Researcher: We start with a nanobody against large ribosomal subunit protein uL23 from Spirochaetia, possibly just one domain of it.

Target: MDYNDVIIRPVLSEKSTELSESAKYVFRVSLKANKHMIKKAVKEIFNVTAERVNVLIVRGKQKRVRHQYGITPAWKKAIVTLKEGEKIDLFENQ

Starting nanobody: QVQLQESGGGLVQPGGSLRLSCAASGTIASFRYAGWYRQAPGKERELVASINSKDQTYYAESVEGRFTISRDNVKNTLYLQMNSLKPEDTAMYYCRDYLSGSWGQGTQVTVSS

Modelled complex:
Amino acid sequence: MDYNDVIIRPVLSEKSTELSESAKYVFRVSLKANKHMIKKAVKEIFNVTAERVNVLIVRGKQKRVRHQYGITPAWKKAIVTLKEGEKIDLFENQ
Amino acid sequence: QVQLQESGGGLVQPGGSLRLSCAASGTIASFRYAGWYRQAPGKERELVASINSKDQTYYAESVEGRFTISRDNVKNTLYLQMNSLKPEDTAMYYCRDYLSGSWGQGTQVTVSS
């Protein structure tokens, strides 16, 4: 199974920070990723167990340069809910 | 902005060893969630090893027991110690910092006699 680039990066915002208090973490994932792939990647990368994964497609933010849109179009967002007592250390100060 | 730079690749004989390094600059990247990937010609990039904030590690089956991922928080550097190298380990190796989503430029590892 190809798990390369399943999890692209965390989505770090004020809203995603609030979700982390409820053991929910937001990631940008590959458009080809499904929930099973994401659960496995989360275990391999962060060594935590995802209890639930919700995915949705987000329209890309576009910028206009001479009537062209230069930003990538849609992307897939994953909201990963961890088992009780588990957390991912995304927001600790550097 | 996090910028990553790999080094330590090269040509080595089968059974040899190399140590790859990945230095980060710019906004602090402590490599709290980091990994090494490799891509051989004609193949997809694959995860080789990863390390989390509590020093727990993951290794691909093909390299387990031979490769060791580590980091030096003082130098802000990620390492991959590669022992008992085989021709099938020949690939471009990339480091990644998951918090920033950044990739390094890659360093070539070639294992041949």

How does it sit?

Modeller: Every structure and outcome here is computed, not measured in an assay. Numbering is sequential along each chain, without an antibody scheme.

In CDR1, the binder's Arg32 and Tyr33 meet the target loop around Asp89 and Leu90. In CDR2, Ser50, Asn52, Gln56 and Tyr58 follow the target's helix at Glu44 to Phe46 and the adjoining Asn47. In CDR3, Arg96 holds the target backbone at Ile7 and Ile8, while Tyr98 and Leu99 cover hydrophobic side chains. Framework backbone hydrogen-bonds to target Asn4.

Researcher: The first round mutates the binder's Tyr33 to Thr and Asn52 to Met. What happens?

Modeller: The result is a poorer predicted binder, with no reliable pose. Tyr33 lay against target Phe46, Ile88 and Asp89 and hydrogen-bonded to Asp89's backbone, while Asn52 bonded to Phe46's backbone. Threonine is much shorter and methionine cannot donate that bond, so either could be responsible.

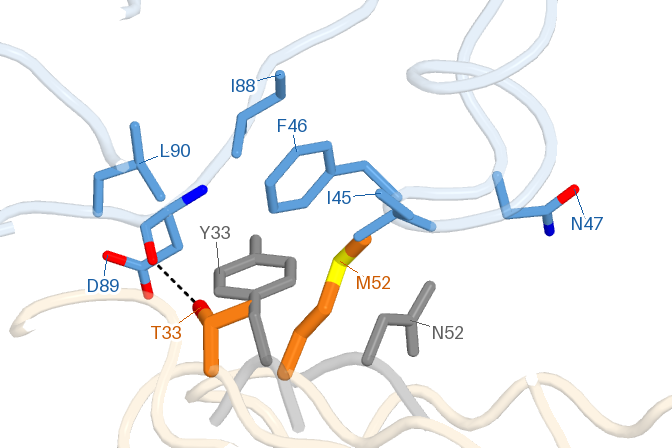
Tyr33 to Thr and Asn52 to Met near target Phe46, Ile88 and Asp89, with old side chains gray, new ones orange and target residues blue. Throughout, dashed lines are the polar contacts of just the one model drawn; a bond that most other predictions lack is treated as absent in the text.

Researcher: What about Tyr98 to Val and Leu99 to Ile, in CDR3?

Modeller: That is a better predicted binder and becomes the baseline. Tyr98 touched target Ile45, whereas valine reaches both Ile45 and Phe46. Ile99 keeps leucine's contact with target Leu90. Compact, branched side chains may fit this hydrophobic surface more snugly, though the two mutations share the credit.

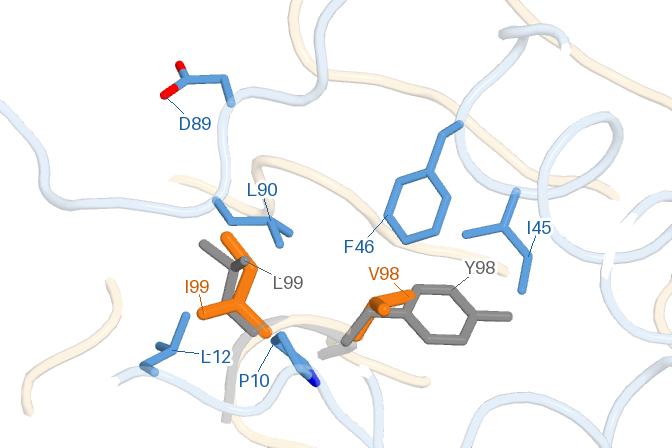
Tyr98 to Val and Leu99 to Ile beside target Ile45, Phe46 and Leu90.

Researcher: With those carried forward, Tyr33 to Ala and Arg96 to Gln?

Modeller: A far poorer predicted binder, whose placement is uncertain. Alanine lacks the ring that covered target Phe46. Glutamine is shorter than arginine and neutral, so it may miss the backbone of target Ile7 and Ile8.

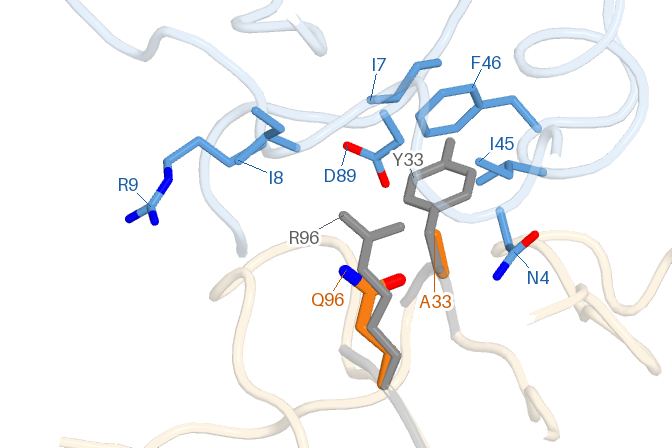
Tyr33 to Ala and Arg96 to Gln, overlaid on the earlier pose near target Ile7, Ile8 and Phe46.

Researcher: Arg96 to Ile, with Ser100 to Gly in CDR3?

Modeller: This pair makes a much poorer predicted binder, with no trustworthy pose. Isoleucine's side chain cannot replace arginine's hydrogen bonds to the target backbone. Ser100 only grazed target Arg9, although glycine could also loosen the loop.

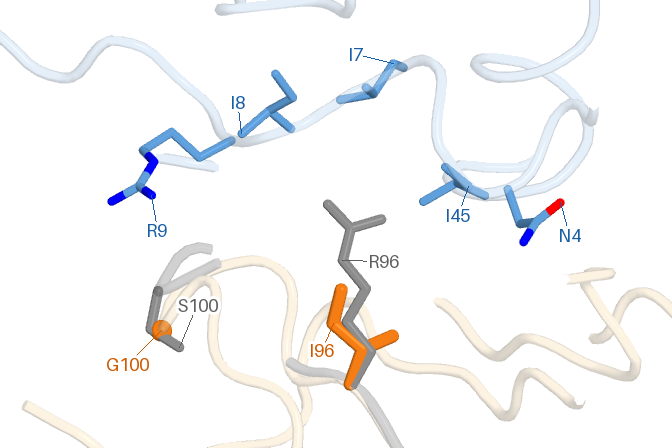
Arg96 to Ile and Ser100 to Gly, overlaid on the earlier pose near target Ile7, Ile8 and Arg9.

Researcher: Arg32 to Tyr and Val98 to Trp?

Modeller: The variant is a poorer predicted binder and cannot be placed reliably. In this baseline Arg32 forms a salt bridge with target Asp89, which neutral tyrosine cannot make. Tryptophan may also be too bulky for valine's place against target Ile45 and Phe46.

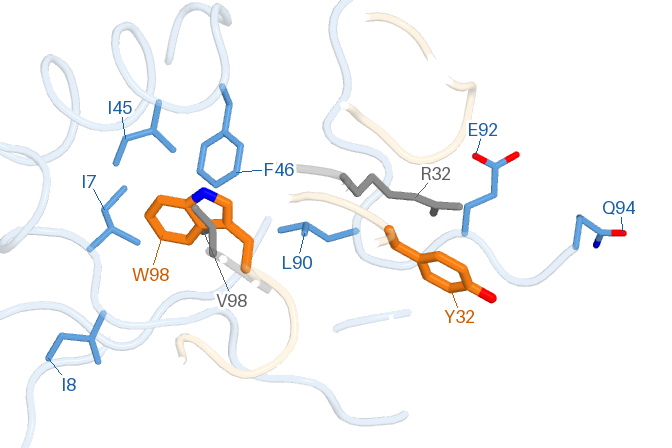
Val98 to Trp and Arg32 to Tyr near target Ile45, Phe46 and Leu90.

Researcher: Ser50 to Ile and Arg96 to His?

Modeller: It is a far poorer predicted binder, with its position unresolved. Ser50's hydroxyl bonded to the backbone of target Glu44, and isoleucine has no hydroxyl. Histidine, shorter than arginine and mostly uncharged, may not reach target Ile7 and Ile8.

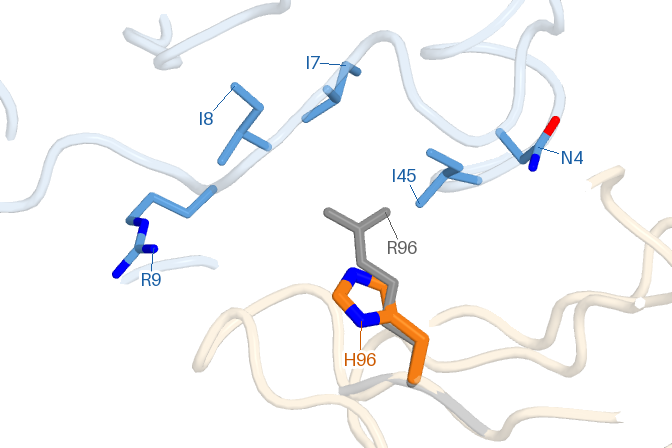
Arg96 to His, overlaid on the earlier pose beside target Ile7 and Ile8.

Researcher: Tyr33 to His and Ser100 to Thr?

Modeller: Together they give a better predicted binder, so both enter the baseline. His33 retains the contact with target Phe46 and the bond to Asp89's backbone, but no longer rests against Ile88 or Asp89. Thr100, like serine, just brushes target Arg9. A smaller ring that still hydrogen-bonds seems sufficient, but the contacts do not explain the gain.

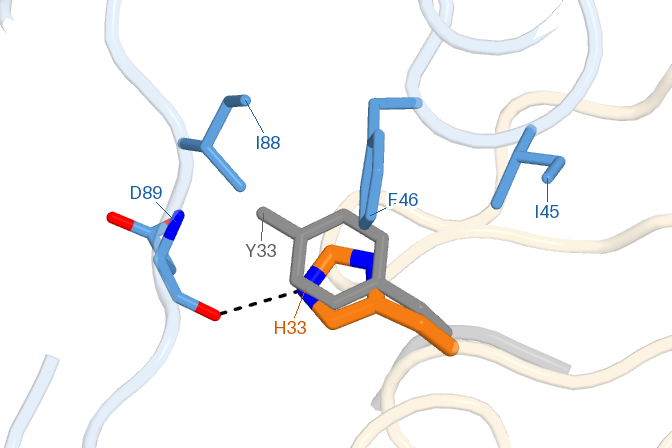
Tyr33 to His beside target Phe46, Ile88 and Asp89.

Researcher: Next, Arg32 to Gly and Tyr58 to Thr.

Modeller: Those yield a much poorer predicted binder without a dependable pose. Arg32 was bonding to the backbone of target Leu90 and Phe91, and glycine has no side chain to offer. Tyr58 lay along target Glu44 and hydrogen-bonded to it, a reach threonine probably lacks.

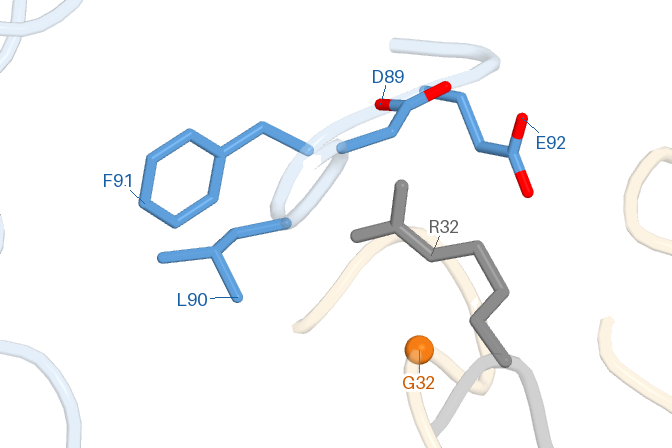
Arg32 to Gly near target Asp89, Leu90 and Phe91.

Researcher: Lys54 to Met and Tyr58 to Leu, both in CDR2?

Modeller: That is about as good a predicted binder as the baseline, which stays. The pose shifts, however. Met54 loses lysine's slight touch on target Lys87, and Leu58 leaves target Glu44 to skim Asp2 and Asn4. His33 trades target Phe46 and Asp89 for Tyr3 and Asn4, Arg32 gains a bond to Asp89's backbone, and framework Tyr37 loses contact with Asn4. The new contacts may offset the lost ones.

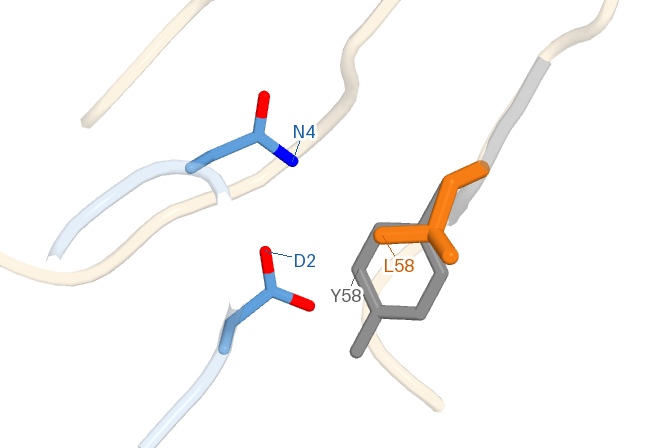
Tyr58 to Leu near target Asp2 and Asn4, with the old binder overlaid on the new pose.

Researcher: Tyr58 to Lys and Arg96 to Val?

Modeller: Here we get a far poorer predicted binder and no convincing pose. Lysine could in principle pair with target Glu44, but it gives up the ring that lay there. Valine cannot supply arginine's bonds to target Ile7 and Ile8.

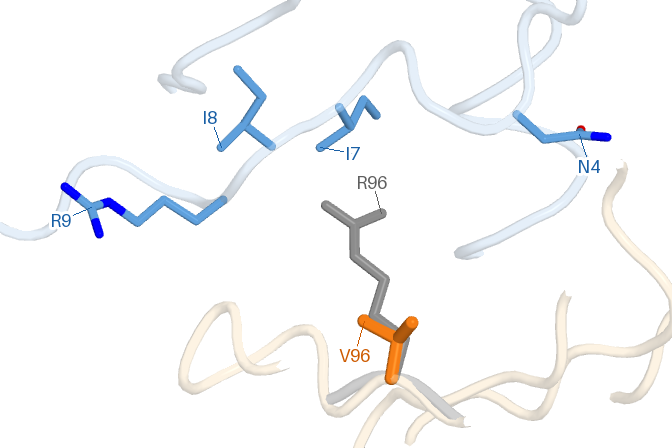
Arg96 to Val, overlaid on the earlier pose near target Ile7 and Ile8.

Researcher: Tyr58 to Phe and Arg96 to Lys?

Modeller: This one is a better predicted binder and takes over as the baseline. Phe58 still lies against target Glu44, without the hydrogen bond. Lys96 preserves the bonds to the backbone of target Ile7 and Ile8 and adds a salt bridge with Asp5. A long, positive side chain appears to suit this spot, and the added charge pair may explain the gain, though neither mutation is tested alone.

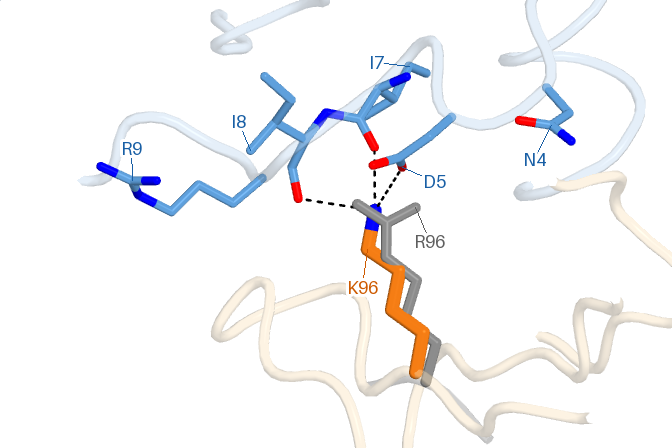
Arg96 to Lys beside target Asp5, Ile7 and Ile8.

Researcher: From there, Ser50 to Val and Asn52 to Ser?

Modeller: The outcome is a much poorer predicted binder, with no clear placement. Ser50 and Asn52 bonded to the target backbone at Glu44 and Phe46, respectively. Valine removes the first donor, and serine may be too short to replace the second.

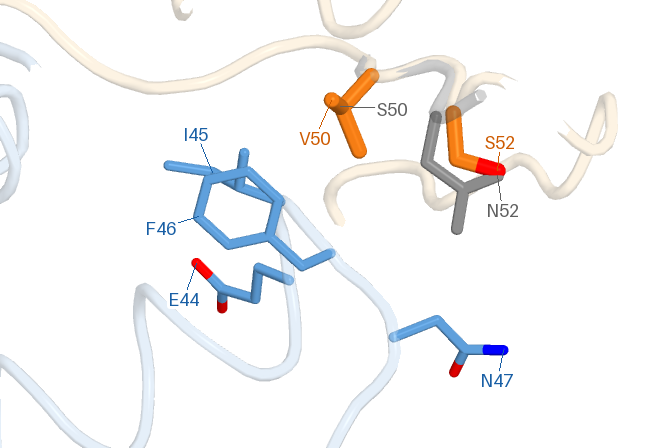
Asn52 to Ser and Ser50 to Val, overlaid on the earlier pose near target Glu44 and Phe46.

Researcher: What if Val98 goes back to Tyr and Ile99 to Leu?

Modeller: Reverting makes it a poorer predicted binder. Tyr98 touches target Ile45 but loses Phe46, while Leu99 still meets Leu90. The backbone bond from framework Arg45 to target Asn4 also disappears. The Val98 and Ile99 pair is therefore favored in two backgrounds.

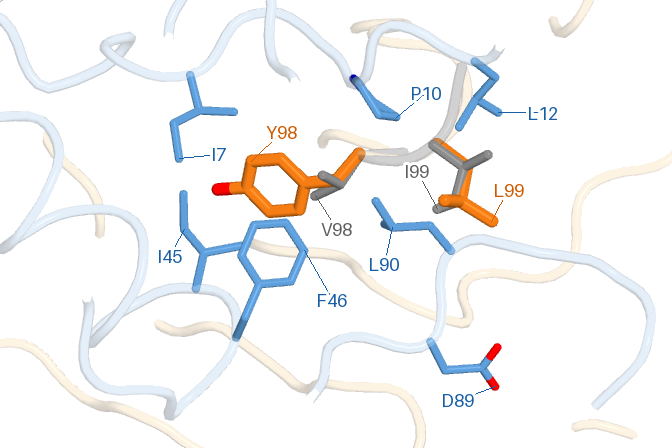
Val98 to Tyr and Ile99 to Leu beside target Ile45, Phe46 and Leu90.

Researcher: Phe58 to Ile and Ile99 to Arg?

Modeller: A far poorer predicted binder results, and its pose is uncertain. Arginine puts a charge where isoleucine met hydrophobic target Leu90, which is plausibly costly. Position 58 also loses its ring against target Glu44, although the earlier leucine variant managed without one by shifting.

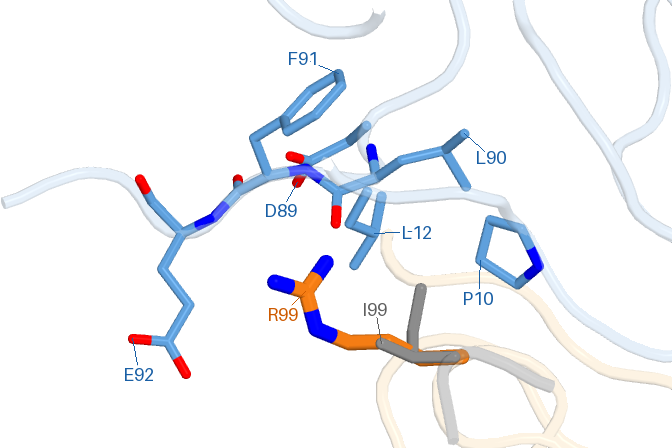
Ile99 to Arg, overlaid on the earlier pose near target Pro10, Leu12 and Leu90.

Researcher: Ser50 to Ala and Phe58 to Gly?

Modeller: That too is a far poorer predicted binder, lacking a reliable pose. Both residues engaged target Glu44, serine through a backbone bond and phenylalanine through its ring. Removing both probably leaves that part of the helix unsupported.

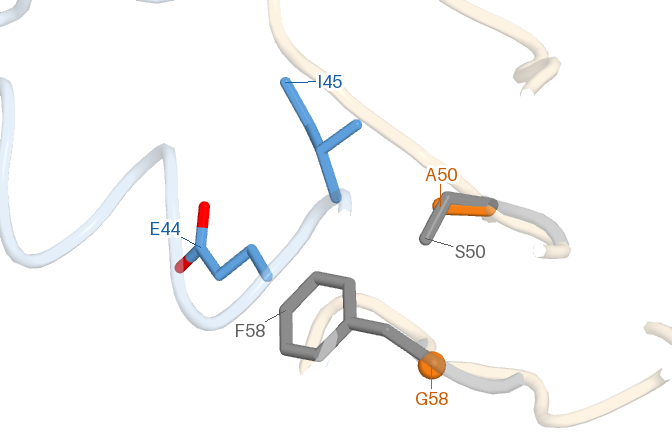
Ser50 to Ala and Phe58 to Gly, overlaid on the earlier pose near target Glu44 and Ile45.

Researcher: Ser53 to Leu in CDR2, with Lys96 to Tyr?

Modeller: They produce a much poorer predicted binder that cannot be positioned with confidence. Ser53 only brushed target Asp89, though leucine might crowd it. Tyrosine cannot form lysine's salt bridge with target Asp5 and may fit badly against Ile7 and Ile8.

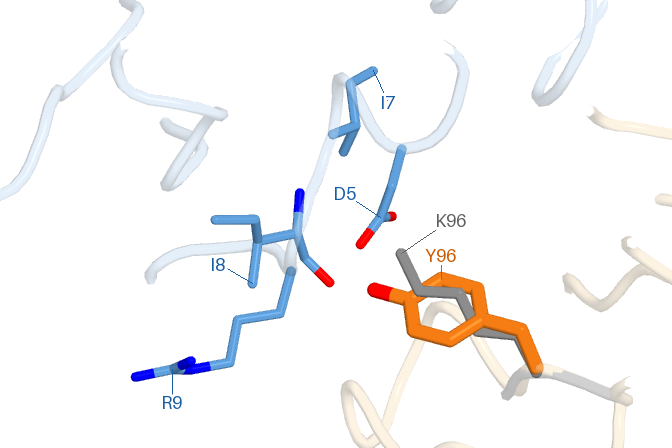
Lys96 to Tyr, overlaid on the earlier pose beside target Asp5, Ile7 and Ile8.

Researcher: Ile28 to Phe in CDR1, with Phe58 to Tyr?

Modeller: It comes out a far poorer predicted binder, with no dependable pose. The contacts do not explain this: Ile28 had no lasting contact with the target, and tyrosine sat against target Glu44 in earlier baselines. Phe28 might distort CDR1.

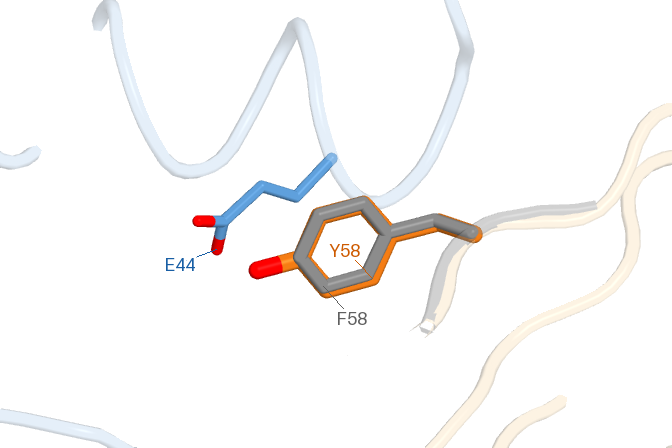
Phe58 to Tyr, overlaid on the earlier pose beside target Glu44.

Researcher: Lys96 to Tyr and Ile99 to Arg together?

Modeller: The combination is a much poorer predicted binder, again with unresolved placement. It removes the charge facing target Asp5 and introduces one beside hydrophobic Leu90. Both mutations have appeared in poorer variants, but never alone.

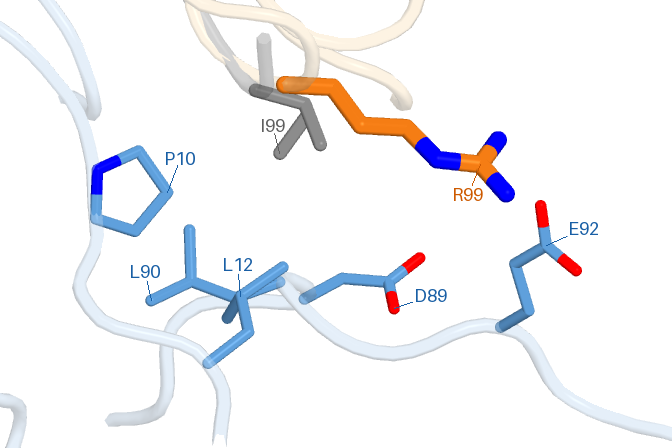
Ile99 to Arg, overlaid on the earlier pose near target Leu12, Asp89 and Leu90.

Researcher: Phe58 to Tyr and Thr100 to Ser?

Modeller: This is neither a better nor a poorer predicted binder, so the baseline stands. Tyr58 regains its hydrogen bond to target Glu44, Ser100 grazes Arg9 as threonine did, and framework Arg45 loses its bond to target Asn4. Unless these reversions cancel, His33 and Lys96 likely drove their rounds' gains, and Phe28 likely caused the drop when paired with Tyr58.

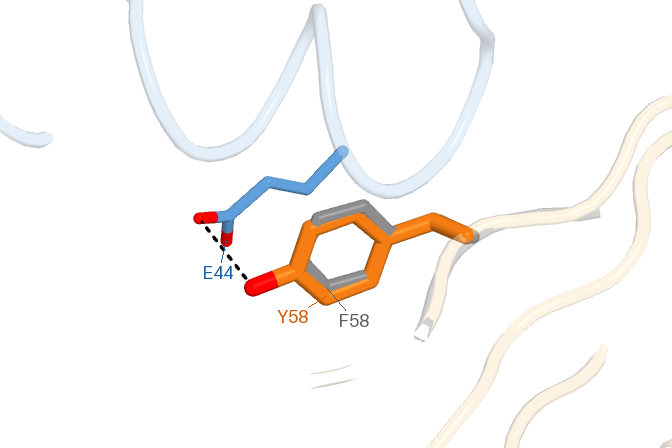
Phe58 to Tyr beside target Glu44.

Researcher: Which design is best overall?

Modeller: The one carrying His33, Phe58, Lys96, Val98, Ile99 and Thr100. It is a far better predicted binder than the start, with a confidently modelled interface.

Final nanobody: QVQLQESGGGLVQPGGSLRLSCAASGTIASFRHAGWYRQAPGKERELVASINSKDQTFYAESVEGRFTISRDNVKNTLYLQMNSLKPEDTAMYYCKDVITGSWGQGTQVTVSS

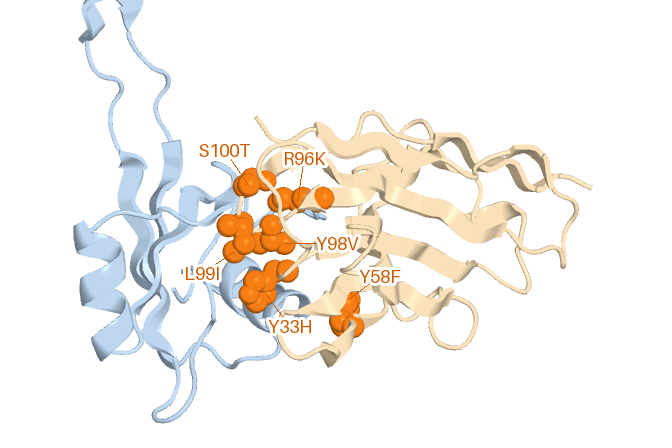
The final complex, with the target pale blue, the binder pale orange and side chains that differ from the start as orange spheres.

Researcher: So what does this target want from a binder?

Modeller: The predictions favor hydrogen bonds to its exposed backbone, positive charges facing its aspartates, and compact hydrophobic contacts.

At binder position 96 they favor lysine, pairing with target Asp5 and bonding to Ile7 and Ile8. Arginine also serves, but every variant with another residue there is far poorer. Binder Arg32 plays a similar part at target Asp89, Leu90 and Phe91, and His33 supplies a ring against Phe46 and a bond to Asp89's backbone.

Along the target helix, they favor keeping the binder's small polar Ser50 and Asn52, with Gln56 meeting target Asn47. Phenylalanine or tyrosine at 58 covers target Glu44. Binder Val98 and Ile99 suit the target's Ile45, Phe46 and Leu90, while position 100 accepts serine or threonine.

They disfavor losing the charge at 32 or 96, the ring at 33 or the hydroxyl at 50, and putting large rings at 28 or 98 or arginine at 99. Because the mutations all come in pairs, each single-position preference remains an inference.